The target is the chemotaxis response regulator protein-glutamate methylesterase from Vibrionaceae.

Target sequence: MKIIFADDMADMRENILESLDALEKDFGPFEILGQAKDGRELISLVERNPSVDLVLTDLRMPNMDGLSALVYLRANCNIKNIVVISSESLVSISQAEKIKVDADTEEKLALLDKIAHRVIDDEVVEGKISSILIGCEKLRLDPIQVVEYYGATGYMRKPITKRKMHGLFEELNKTDSFINIGIV

Starting minibinder sequence: PSESERLIESLKNLVEETHEKLRKGELNEESEEEYLDEIFEQIVDLVIYFHDKGDEELLGIALEKPEVVASSEFDDEMFEELKELIEEMEEKV

Every structure and binding effect described here is computed rather than measured.

Q: In the starting binder, Leu7 on helix 1 has no lasting target contact, and loop residue Ser72 only grazes the target's Gly127 and Lys128. What does L7W+S72W do?

A: The pair is predicted to be strongly deleterious, so the starting design remains the current lead. The mutant cannot be placed reliably on the target. A bulky tryptophan might disturb the fold or crowd the interface edge, but neither mutation can be singled out.

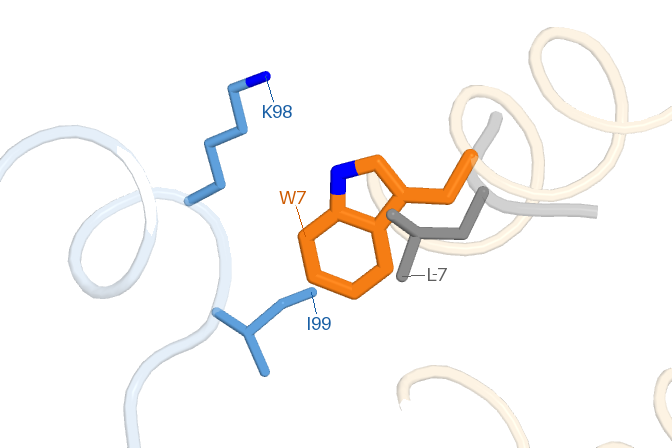
L7W is overlaid on the starting pose, with the old side chain gray, the new one orange, and target Lys98 and Ile99 blue. Only one of the repeated predictions is pictured each time, with dashes for its possible hydrogen bonds; only those that persist from model to model count as bonds in the text.

Q: On binder helix 2, Glu41 lies against the target's Ile134 and Lys138, while Tyr49 makes no consistent contact. How does E41I+Y49S fare?

A: It is predicted to be highly deleterious. No dependable complex emerges. Perhaps β-branched isoleucine suits this helix poorly, or the binder needs the tyrosine ring for its own packing.

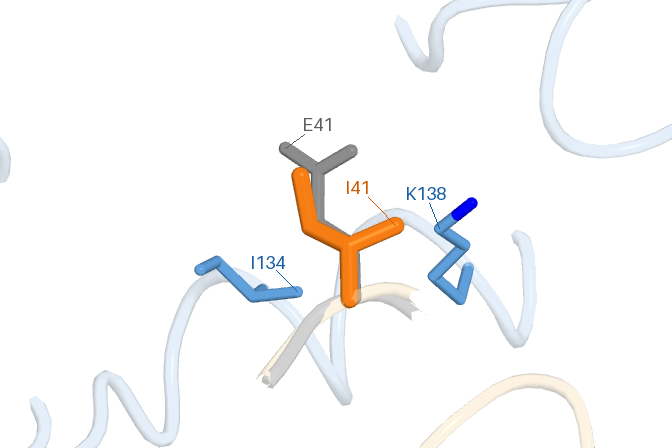
E41I is superimposed on the starting pose with target Ile134 and Lys138.

Q: E41S+G60D shortens that same Glu41 beside target Ile134 and Lys138, and replaces binder Gly60, which has no regular partner, on helix 3. What follows?

A: This mutant is predicted to be beneficial and becomes the current lead. Ser41 hydrogen-bonds to target Lys138, Asp60 brushes target Arg118, and binder Leu63 gains packing against target Ile115 and Arg118. The hydrogen bond, an acid near arginine, or a helix steadied by losing glycine could each contribute.

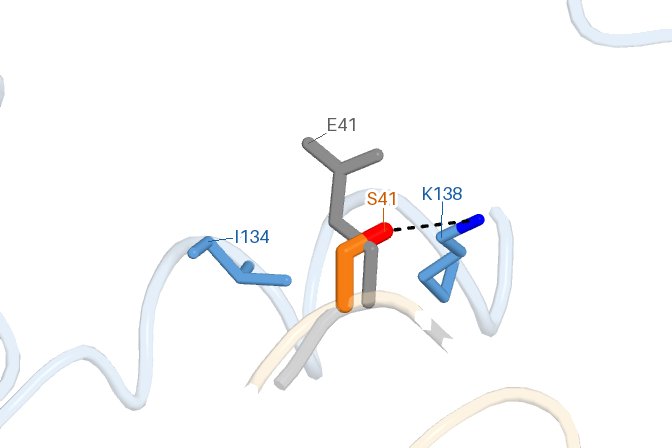
E41S is shown with target Ile134 and Lys138.

Q: On helix 2, binder Asp37 rests on target Ile134, and binder Asp45 forms a salt bridge with target Lys138. What should we expect from D37I+D45E?

A: A deleterious effect is predicted, and the current lead stays. Glu45 keeps the salt bridge, but Ile37 meets target Ile129 instead. Binder Glu33 loses target Pro62 and Asn63, and binder Leu63 loses target Ile115. These losses may outweigh a new contact between binder Ala70 and target Val124.

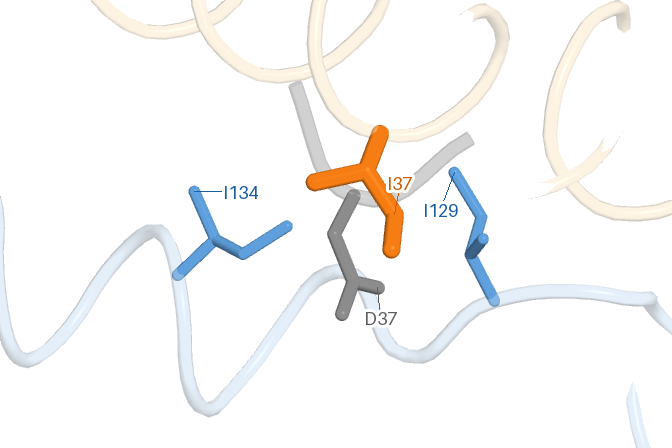
D37I appears with target Ile129 and Ile134.

Q: Binder Leu63 on helix 3 sits against target Lys114, Ile115 and Arg118, and the binder's loop residue Phe74 leans on target Lys128. What happens with L63Q+F74E?

A: The change is predicted to be severely deleterious. The mutant has no well-defined binding position. Both mutations put polar groups where nonpolar ones lay, probably giving up packing against isoleucine and the hydrocarbon stems of lysine and arginine.

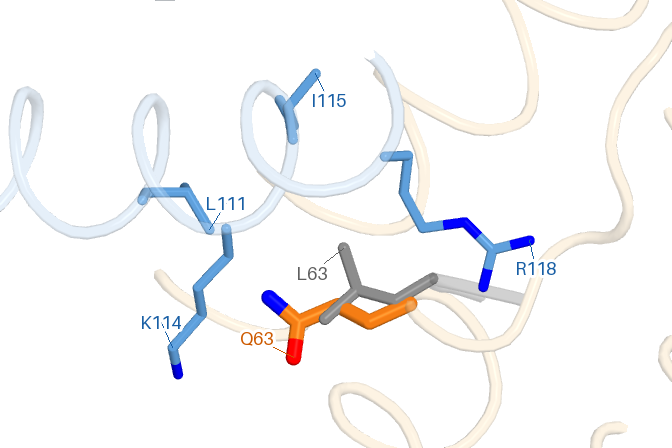
L63Q is drawn with target Leu111, Lys114, Ile115 and Arg118.

Q: Binder Glu33 on helix 2 touches target Pro62 and hydrogen-bonds to the backbone of target Asn63. Binder Glu67 on helix 3 forms a salt bridge with target Arg118. What comes of E33D+E67P?

A: The result is predicted to be neutral, and neither mutation is kept. Asp33 switches to a salt bridge with target Lys128. Pro67 has no stable contact, but the backbone of binder Glu64 now hydrogen-bonds to target Arg118, so the new polar interactions may offset the lost ones.

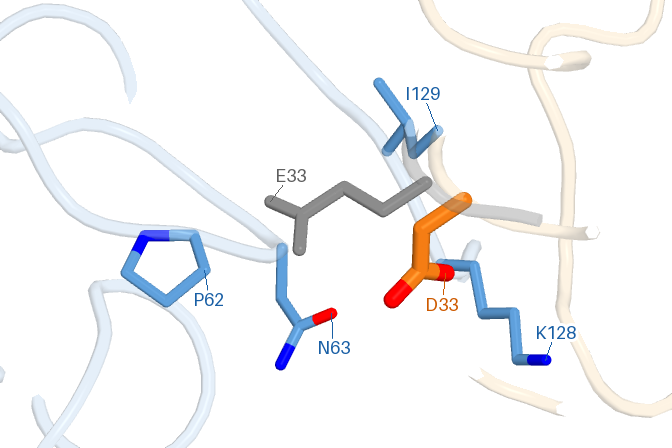
E33D is shown with target Pro62, Asn63, Lys128 and Ile129.

Q: Consider E33H+D45P, which alters binder Glu33 at target Pro62 and Asn63 along with binder Asp45 at target Lys138. Which way does it go?

A: This pair is predicted to be strongly deleterious. No convincing bound arrangement is found. Proline is a plausible cause, since it cannot form the salt bridge and lacks the backbone hydrogen that helix 2 would use, though histidine may also contribute.

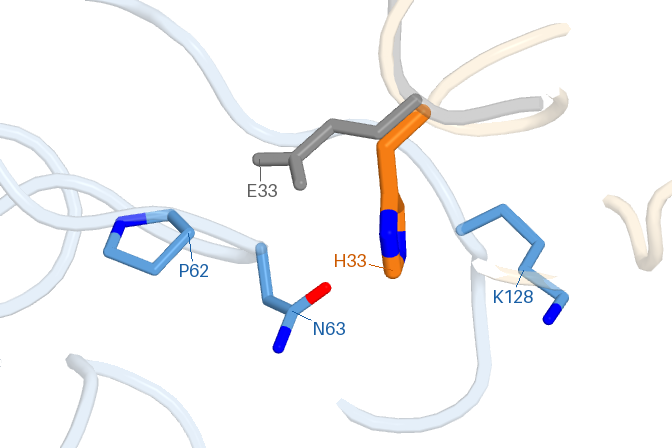
E33H is overlaid on the current lead's pose with target Pro62, Asn63 and Lys128.

Q: In the middle of helix 2, binder Phe40 contacts target Val119, Ser131 and Ile134, and binder Val44 contacts target Ile115 and Lys138. What does F40K+V44I bring?

A: It is predicted to be neutral, leaving the current lead in place. The binder shifts: Lys40 retains target Ser131 and Ile134, while Ile44 meets target Ser131, Ile134, Gly135 and Lys138. Some packing on target Pro62, Leu111 and Arg118 is lost elsewhere. Lysine's long stem and the larger isoleucine may together make up for the ring.

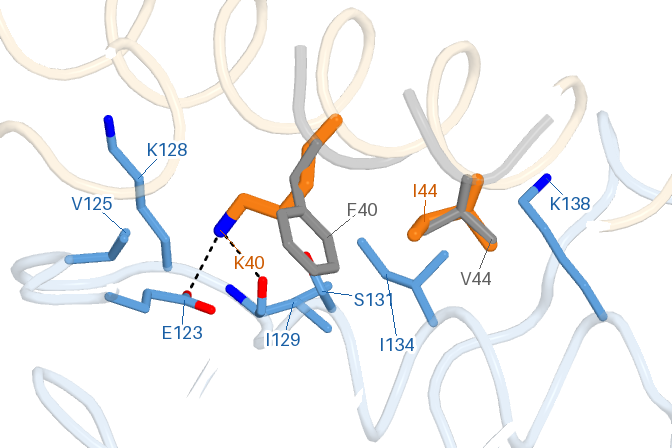
F40K+V44I appears with target residues including Lys128, Ser131, Ile134 and Lys138.

Q: Binder Val44 touches target Ile115 and Lys138, and one turn along, binder Ile48 touches target Lys138 and Leu139. How about V44D+I48V?

A: Together they are predicted to be highly deleterious. The mutant's placement becomes uncertain. Aspartate probably pays heavily for bringing a charge into nonpolar surroundings, and the shorter valine may reach target Leu139 less well.

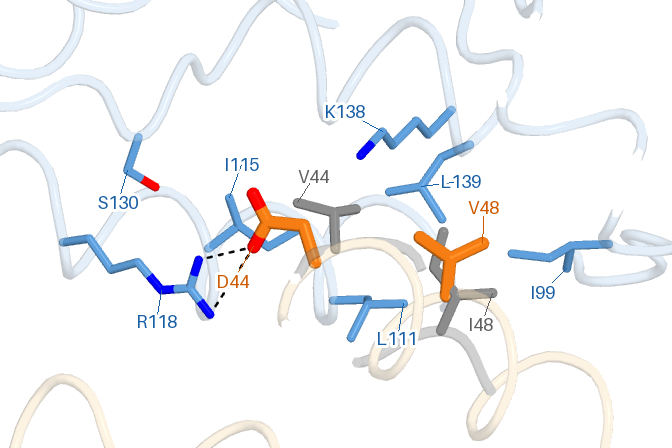
V44D+I48V is drawn with target residues including Leu111, Ile115, Lys138 and Leu139.

Q: V44I+L63F enlarges binder Val44, next to target Ile115 and Lys138, and binder Leu63, next to target Lys114, Ile115 and Arg118. What is the effect?

A: The added bulk is predicted to be neutral and is not carried forward. Both positions keep their partners. Phe63 also reaches target Leu111, but binder Val47 loses that residue, suggesting that packing is merely redistributed.

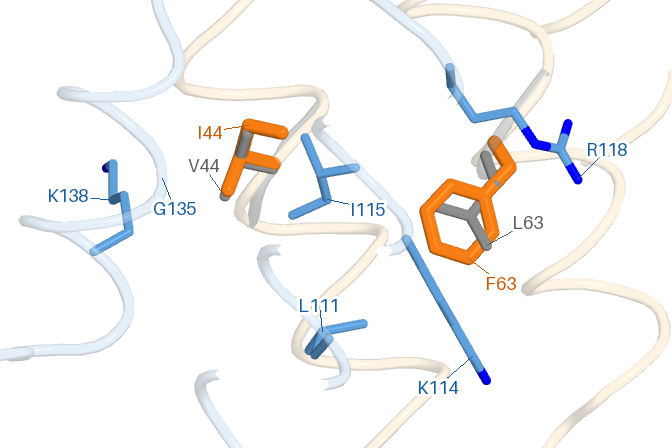
V44I+L63F is shown with target Leu111, Lys114, Ile115, Arg118, Gly135 and Lys138.

Q: Late in helix 2, binder His51 hydrogen-bonds to target Glu107 and rests against target Leu111. Binder Glu56 on helix 3 has no persistent contact. Where does H51V+E56D land?

A: This mutant is predicted to be severely deleterious. It yields no trustworthy complex. Valine's short side chain cannot make histidine's hydrogen bond, which makes H51V the likelier cause, although it is not tested alone.

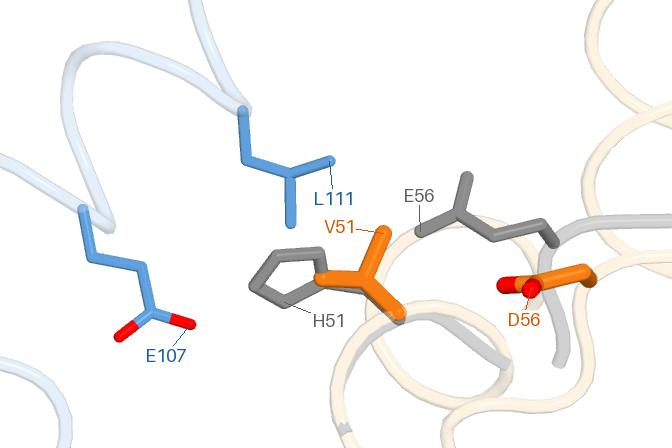
H51V+E56D is superimposed on the current lead's pose with target Glu107 and Leu111.

Q: Binder Phe40 lies on target Val119, Ser131 and Ile134, whereas binder Asp52, also on helix 2, has no settled partner. What does F40Y+D52K do?

A: The combination is predicted to be deleterious. Lys52 hydrogen-bonds to the backbone of target Lys100, but Tyr40 loses target Val119, and binder Leu63 loses target Ile115 and Arg118. The neutral Lys40 mutant also lacks the Val119 contact, so looser packing along helix 3 may matter more.

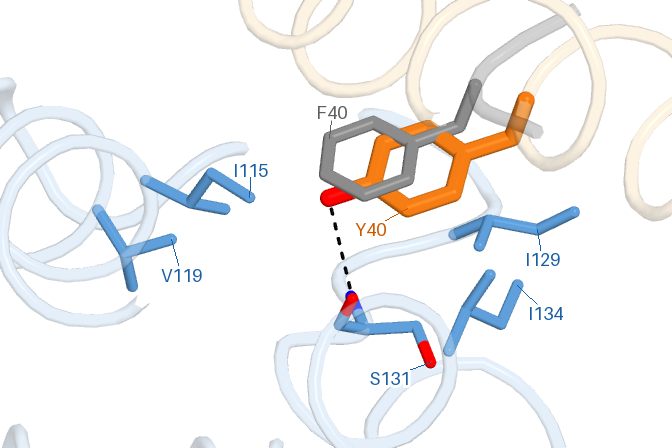
F40Y appears with target Ile115, Val119, Ile129, Ser131 and Ile134.

Q: Binder Glu33 engages target Pro62 and Asn63, and binder Ala70 on helix 3 sits against target Val119. What would you guess for E33Q+A70L?

A: It is predicted to be deleterious. Leu70 spreads across target Val119, Val124, Ile129 and Ser130, yet Gln33 only skims the target without its hydrogen bond, and binder Leu63 loses target Arg118. The extra bulk may gain local contact at the expense of the fit elsewhere.

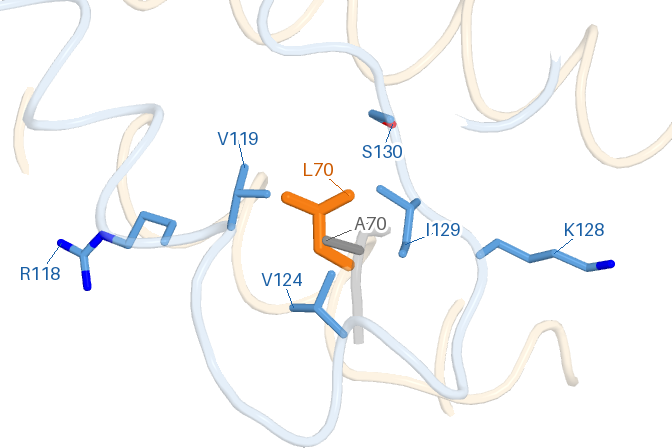
A70L is drawn with target Arg118, Val119, Val124, Lys128, Ile129 and Ser130.

Q: Binder Pro66 on helix 3 makes only glancing contact with target Arg118 and Val119, while binder Phe74 lies on target Lys128. How does P66L+F74W compare?

A: The pair is predicted to be strongly beneficial, and this mutant becomes the current lead. Leu66 packs against target Ile115, and Trp74 stays on target Lys128. Leucine plausibly adds nonpolar contact while restoring a helical backbone hydrogen bond, though the larger ring may help too.

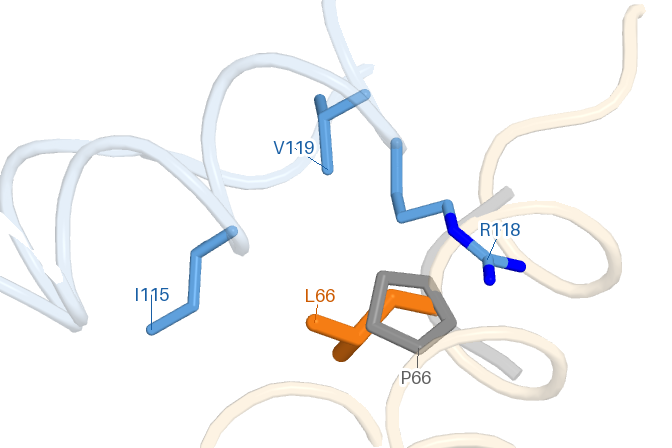
P66L is shown with target Ile115, Arg118 and Val119.

Q: Binder Ser41 hydrogen-bonds to target Lys138, and binder Trp74 rests on target Lys128. What results from S41K+W74F?

A: A neutral effect is predicted, so Ser41 and Trp74 stay. Lys41 lies against target Ile134 and Lys138, Phe74 keeps target Lys128, and binder Asp45 loses its packing on target Lys138. Either ring seems to serve, which points to Leu66 for the preceding gain, although S41K prevents a clean comparison.

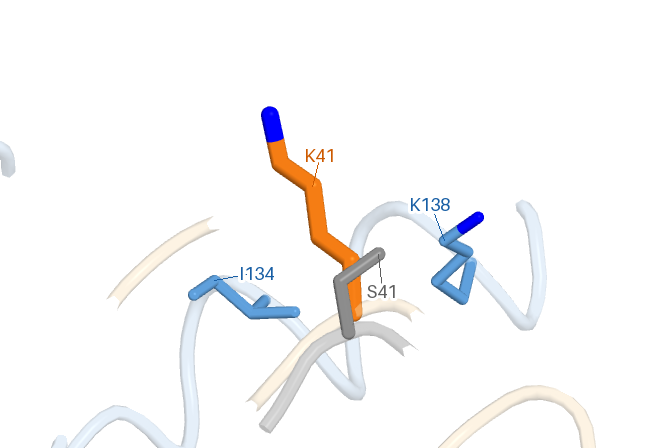
S41K appears with target Ile134 and Lys138.

Q: Binder Asp45 pairs with target Lys138, and binder Ile48 nestles against target Lys138 and Leu139. What if D45I+I48E swaps their acidic and nonpolar characters?

A: The swap is predicted to be strongly deleterious. No reliable binding mode remains. Target Lys138 may favor an acid at its tip and a nonpolar group along its stem, an arrangement these mutations would reverse.

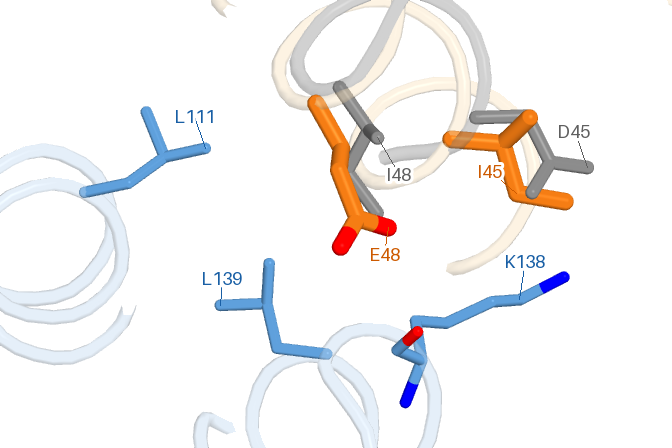
D45I+I48E is overlaid on the current lead's pose with target Leu111, Lys138 and Leu139.

The best design overall carries E41S+G60D+P66L+F74W, a combination predicted to be strongly beneficial relative to the start. Its interface is modelled with confidence and includes a salt bridge from binder Asp60 to target Arg118.

Final sequence: PSESERLIESLKNLVEETHEKLRKGELNEESEEEYLDEIFSQIVDLVIYFHDKGDEELLDIALEKLEVVASSEWDDEMFEELKELIEEMEEKV

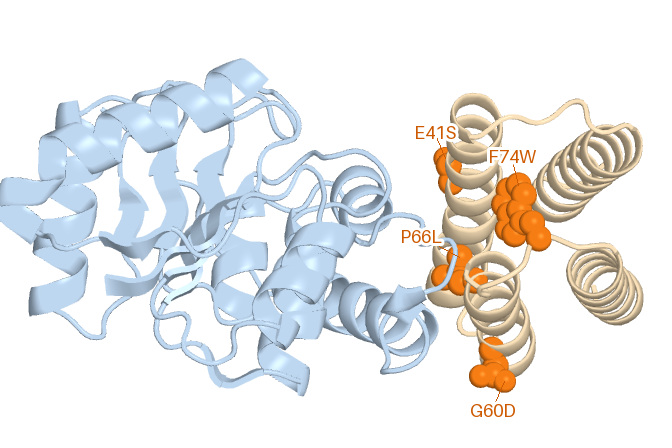
The final complex shows the target in pale blue and the binder in pale orange, with side chains that differ from the start as orange spheres.

The predictions favor a binder whose helices 2 and 3 lay nonpolar side chains over the target's Leu111, Ile115, Val119, Ile134 and Leu139. Binder Phe40, Val44, Val47, Ile48, Leu63, Leu66 and Ala70 make up that face, with an aromatic ring at position 74 against target Lys128. There is some latitude: in the pairs tried, lysine at 40, isoleucine at 44 and phenylalanine at 63 are tolerated.

Around this core, the predictions favor matched polar partners: binder His51 for target Glu107, acids at binder positions 60 and 67 for target Arg118, and an acid at 45 with serine or lysine at 41 for target Lys138. An acid also suits binder position 33, while the one at 67 appears replaceable.

They disfavor mutants that put polar or acidic groups at binder positions 44, 48 or 63, proline at 45, or valine at 51, and those that gain contacts at the edge while loosening Leu63. Because the mutations come in pairs, each of these single-position preferences remains an inference.